# Mutating a nanobody against SoxZ

The target is the thiosulfate oxidation carrier complex protein SoxZ from Hydrogenimonas.

Target sequence: MGKKFRAGVKILDKNYKVGDVVKIQTIIIHRMDTGFAKDKSTGKRLPQFYVTNESIYYNDQLICDFELGVSASHNPKIKFPVKITGPGTIKVVFEDNRGNKQEKSIKVTPQ

Starting nanobody, numbered sequentially along the chain: QVQLQESGGGLVQAGGSLRLSCAASGSIEDFFLVGWYRQAPGKQRELVAHSVFEVNIDYADSVKGRFTISRDNAKNTVYLQMNSLKPEDTAVYYCNAVTEGPGGELVEYWGQGTQVTVSS

All structures and binding effects described here are computational predictions, with no experimental measurements behind them.

## 1. V98P

The V98P mutation is expected to reduce affinity. In the parent sequence, Val98 of CDR3 only grazes target Arg6 and Ile29, yet with proline the complex can no longer be modelled with confidence. Such light contacts hardly explain the loss. Proline restricts the backbone and lacks an amide hydrogen, so it may disturb the base of the loop.

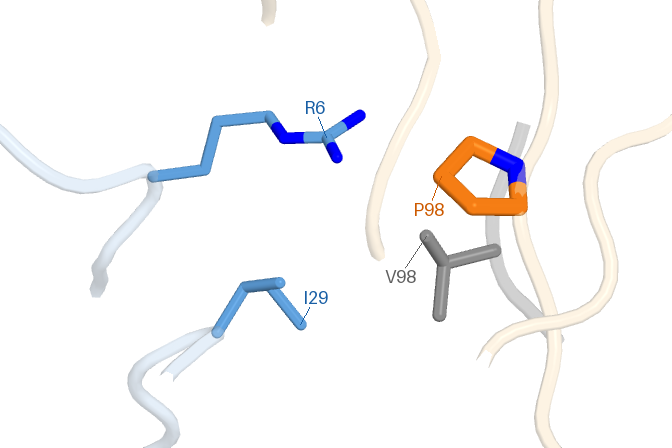
V98P is shown near target Arg6 and Ile29, with the old side chain in gray, the new one in orange and target residues in blue. Dashes in these pictures mark polar contacts in a single prediction; only those that persist from model to model count as bonds in the text.

## 2. F32G

Predicted affinity decreases with F32G. The ring of Phe32, in CDR1, rests against target Ile27 and Lys77, and the glycine mutant has no reliable binding pose. Removing the side chain probably uncovers this patch and makes the loop more flexible.

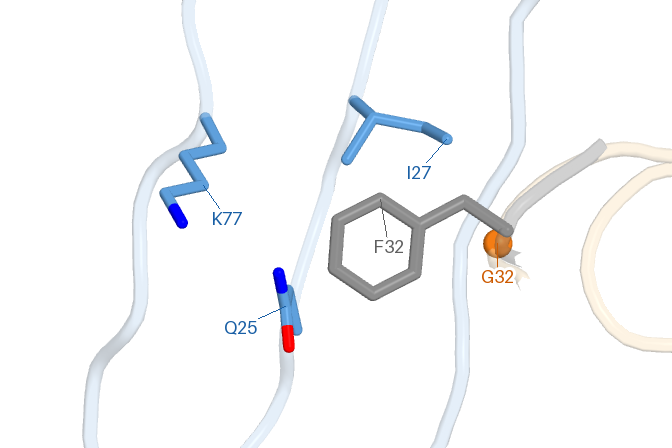
Close-up of F32G with target Gln25, Ile27 and Lys77.

## 3. L106G

With L106G, the modelled interaction gets weaker. Leu106 in CDR3 lies against target Ile27 and Asn75, where glycine has no side chain to offer, and the mutant's placement on SoxZ is uncertain. The likely cost is the loss of nonpolar packing, perhaps together with a looser CDR3.

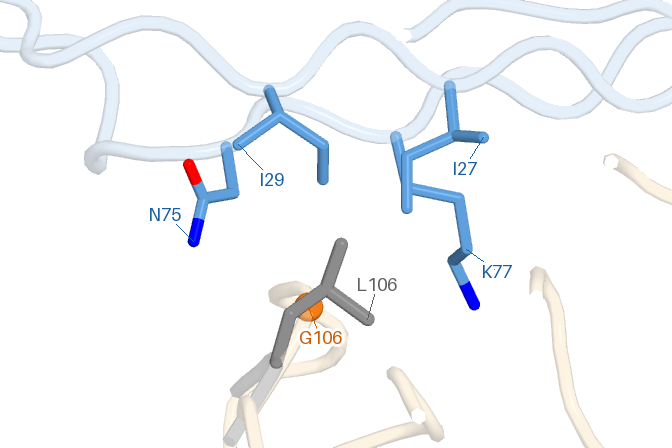
Close-up of L106G with target Ile27, Ile29, Asn75 and Lys77.

## 4. G104N

G104N leaves predicted affinity about the same. Gly104 in CDR3 makes a hydrogen bond through its backbone to target Lys77, whereas Asn104 only brushes that residue. The bond therefore seems dispensable on its own, and the added amide brings no evident benefit. The parent sequence keeps glycine.

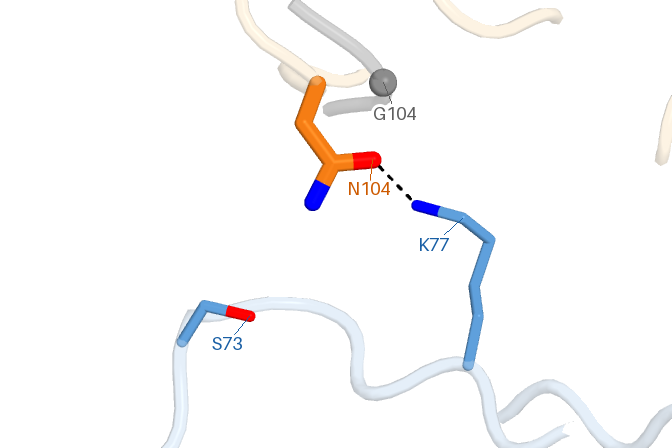
Close-up of G104N with target Ser73 and Lys77.

## 5. F32L

The modelled interaction holds steady with F32L. Where Phe32 packs against target Ile27 and Lys77, the smaller leucine makes only light contact with Ile27, but the neighboring binder residue Leu33 gains packing against target Ile29. Read alongside F32G, this suggests that the position needs some hydrophobic bulk, though not necessarily a ring. Phe32 stays.

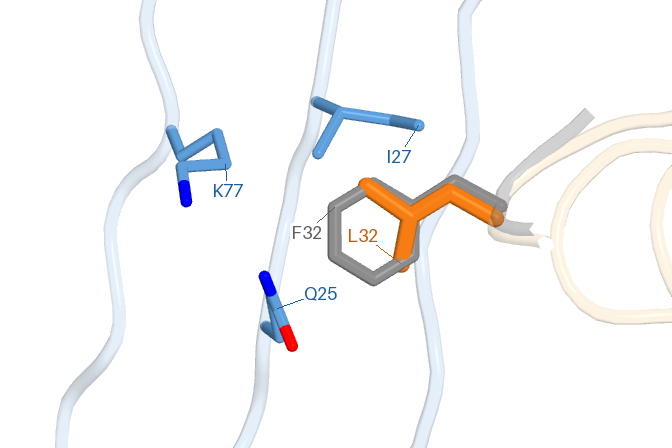
Close-up of F32L with target Gln25, Ile27 and Lys77.

## 6. F53L

F53L is expected to enhance affinity, and this mutant becomes the parent sequence. Leu53 in CDR2 covers the same target strand residues as phenylalanine: Gly8, Val9, Lys10, Gln25 and Ile27.

The differences appear elsewhere in the binder. Glu54 forms a salt bridge with target Lys10, Val55 packs against that same lysine, and Glu100 gains packing against target Lys77. A smaller hydrophobic side chain may let the loop settle closer to the strands, bringing its neighbors within reach of the target.

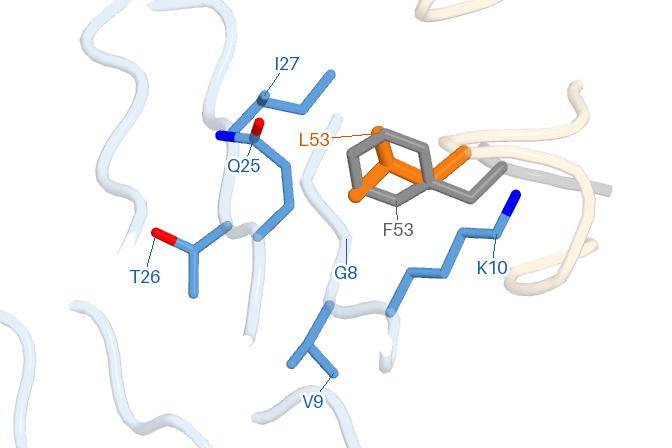
Close-up of F53L with target Gly8, Val9, Lys10, Gln25, Thr26 and Ile27.

## 7. E105L

E105L has little effect on predicted affinity. Glu105 in CDR3 has no lasting contact with SoxZ, and leucine only just reaches target Ser73. At this edge of the interface, exchanging a charge for a hydrophobic group seems to matter little. The parent sequence is unchanged.

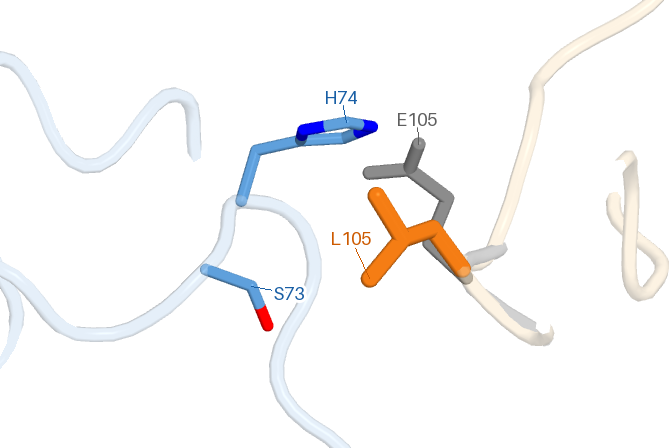
Close-up of E105L with target Ser73 and His74.

## 8. N56Q, D58E and E105L

When N56Q, D58E and E105L are combined, predicted affinity increases, and all three enter the parent sequence. In CDR2, Gln56 does what asparagine did, packing against target Gly8 and hydrogen bonding to the backbone of target Val9 and Ser105. Glu58 likewise keeps the salt bridge that aspartate made with target Lys104. In CDR3, Leu105 skims target Ser73 and His74, where glutamate had no stable partner.

Both CDR2 mutations add a methylene while preserving the functional group, which could let the same bonds form with less strain. E105L was neutral alone, which hints at CDR2 as the source of the gain, but this mutant cannot separate the contributions.

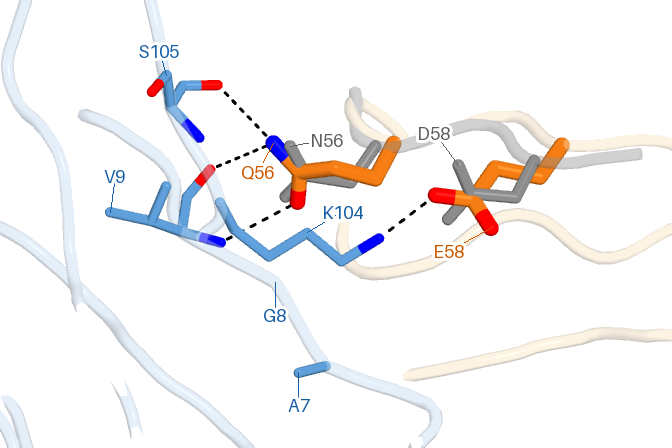
Close-up of N56Q and D58E with target Ala7, Gly8, Val9, Lys104 and Ser105.

## 9. G101N

Predicted affinity is essentially unchanged by G101N. Neither glycine nor asparagine at this CDR3 position makes persistent contact with SoxZ, so the new polar group has no target partner to gain from. Gly101 is retained.

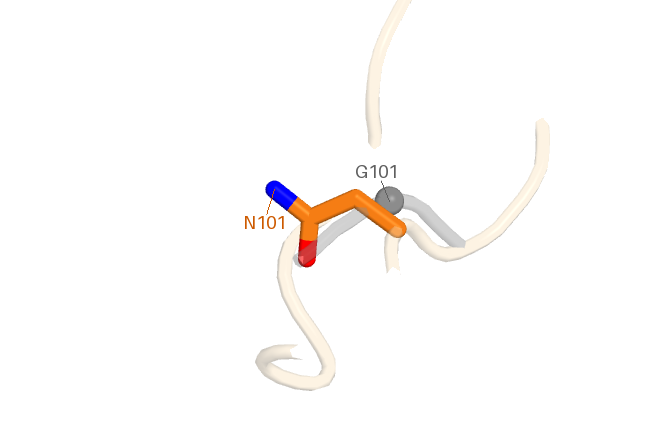
Close-up of G101N, with no target residue near enough to be drawn.

## 10. L53I

L53I is expected to reduce affinity sharply. Leu53 sits against target Gly8, Val9, Lys10, Gln25 and Ile27, but its isomer yields no trustworthy model of the complex. Isoleucine branches at the beta carbon, next to the backbone, while leucine and phenylalanine both branch one carbon further out. That early branch may crowd the target strands or distort CDR2, so hydrophobicity alone appears insufficient here. Leu53 remains.

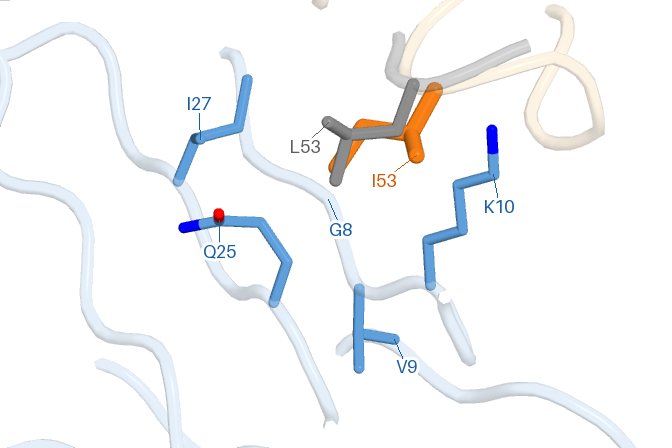
Close-up of L53I with target Gly8, Val9, Lys10, Gln25 and Ile27.

## 11. L33I

The modelled interaction gets stronger with L33I, which is carried into the parent sequence. Leu33 in CDR1 packs only against target Arg6, while Ile33 keeps that contact and also meets target Ile27 and Ile29. The different branching apparently directs its nonpolar atoms toward this hydrophobic patch. The same exchange thus has opposite predicted effects at binder positions 33 and 53, a reminder that shape must be judged against the local surface.

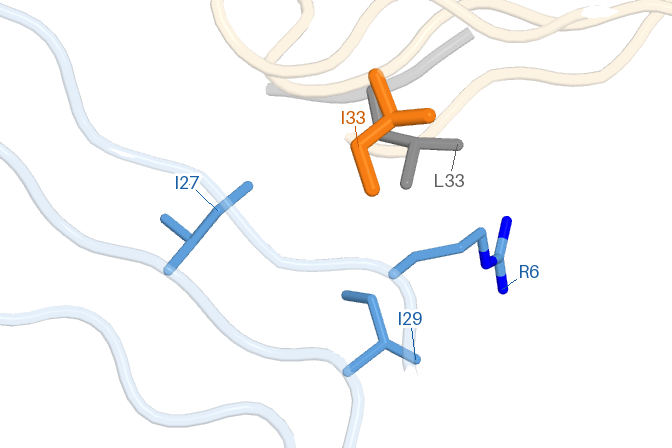
Close-up of L33I with target Arg6, Ile27 and Ile29.

## 12. V52M

V52M makes no appreciable difference to predicted affinity. Val52 in CDR2 packs against target Ala7 and Ile27, and methionine retains only the Ala7 contact. Its flexible chain can presumably adapt to the available space without filling it any better. The parent sequence keeps valine.

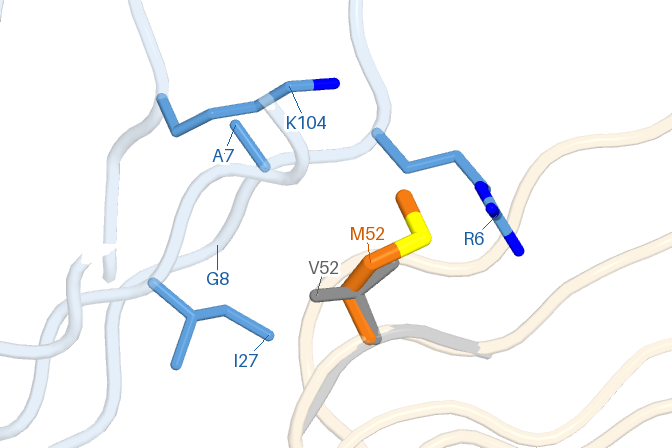
Close-up of V52M with target Arg6, Ala7, Gly8, Ile27 and Lys104.

## 13. Q56N

Predicted affinity decreases steeply with Q56N, which restores the starting residue. In the current parent sequence, Gln56 packs against target Gly8 and Lys104 and hydrogen bonds to the backbone of target Val9 and Ser105. Asparagine preserves only the bond to Val9.

This mutant isolates one of the three combined mutations and supports keeping Gln56. Asparagine did reach both strands in the starting nanobody, however, so the need for the longer side chain probably depends on the other mutations now present.

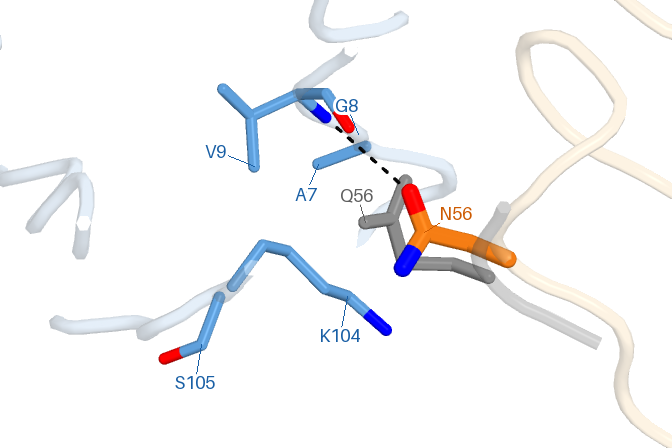
Close-up of Q56N with target Ala7, Gly8, Val9, Lys104 and Ser105.

## 14. L106V

With L106V, the modelled interaction is about as strong as before. Valine keeps leucine's packing against target Asn75 and Lys77 and its backbone hydrogen bond to Asn75, but no longer reaches target Ile27. Binder Ile33 and Val52 also lose contact with Ile27, and binder Phe32 with target Gln25, while binder Leu53 picks up target Thr26.

The interface seems to shift at little net cost. Given the result for glycine, a modest hydrophobic side chain may be enough here. Leu106 is kept.

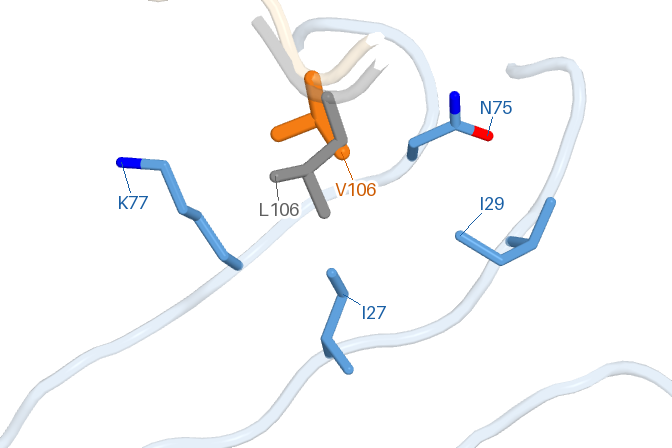
Close-up of L106V with target Ile27, Ile29, Asn75 and Lys77.

## 15. V52Y

The modelled interaction gets much weaker with V52Y, and the mutant cannot be placed confidently on SoxZ. Val52 fits against target Ala7 and Ile27, a site that also tolerates flexible methionine. Tyrosine's broad, rigid ring is probably too bulky for that space, so valine stays.

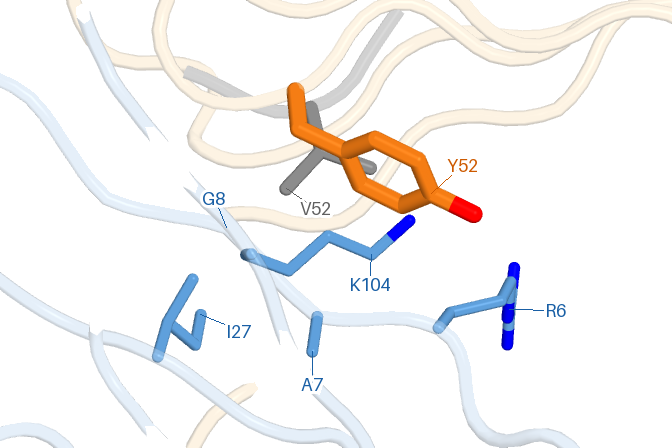
Close-up of V52Y with target Arg6, Ala7, Gly8, Ile27 and Lys104.

## 16. E100M

E100M is expected to reduce affinity substantially and is not adopted. Glu100 in CDR3 both packs against target Lys77 and forms a salt bridge with it, while uncharged methionine retains only the packing. Binder Gly104 also loses its backbone hydrogen bond to Lys77, and binder Leu106 its contact with target Ile27. Since the Gly104 bond and the Leu106 contact each disappear in other mutants without a predicted penalty, the missing salt bridge is the likeliest cause. It may hold the whole loop in position.

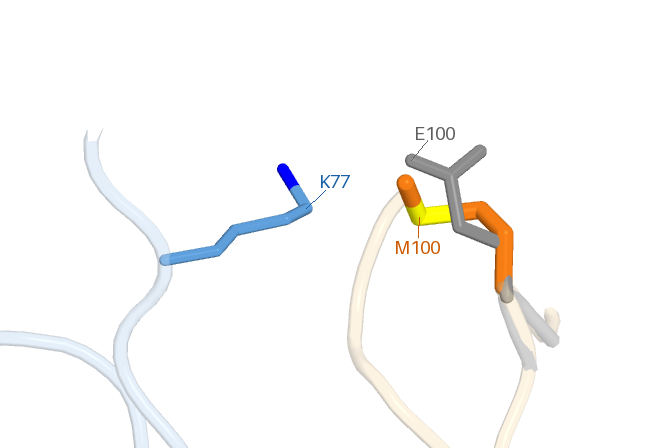
Close-up of E100M with target Lys77.

## The final design

The best design overall carries L33I, F53L, N56Q, D58E and E105L. Its predicted affinity is far higher than that of the starting nanobody, and its interface is modelled with confidence.

Final sequence: QVQLQESGGGLVQAGGSLRLSCAASGSIEDFFIVGWYRQAPGKQRELVAHSVLEVQIEYADSVKGRFTISRDNAKNTVYLQMNSLKPEDTAVYYCNAVTEGPGGLLVEYWGQGTQVTVSS

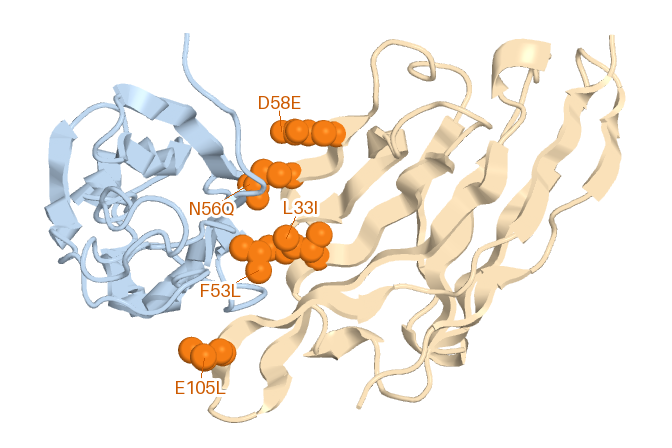
The final complex, with SoxZ in pale blue, the nanobody in pale orange and the side chains that differ from the start as orange spheres.

## What SoxZ wants from a binder

The predictions favor well-fitted hydrophobic side chains around target Ile27. On the binder, that means leucine at 53, isoleucine at 33, phenylalanine or leucine at 32, valine or methionine at 52, and leucine or valine at 106. They also favor glutamine at binder position 56, where it links the backbones of two target strands at Val9 and Ser105.

Around this core, acidic binder residues meet the target's positive charges: Glu100 pairs with Lys77, Glu54 with Lys10, Glu58 with Lys104 and Glu108 with Arg6. Only Glu100 has its charge tested by mutation, and the predictions strongly favor keeping it. Binder positions 101, 104 and 105 appear tolerant of the substitutions tried, with little to gain from any one alone.

The predictions argue against glycine at binder positions 32 and 106 and proline at 98. They weigh most heavily against isoleucine at 53, tyrosine at 52, methionine at 100 and, once the other mutations are in place, a return to asparagine at 56.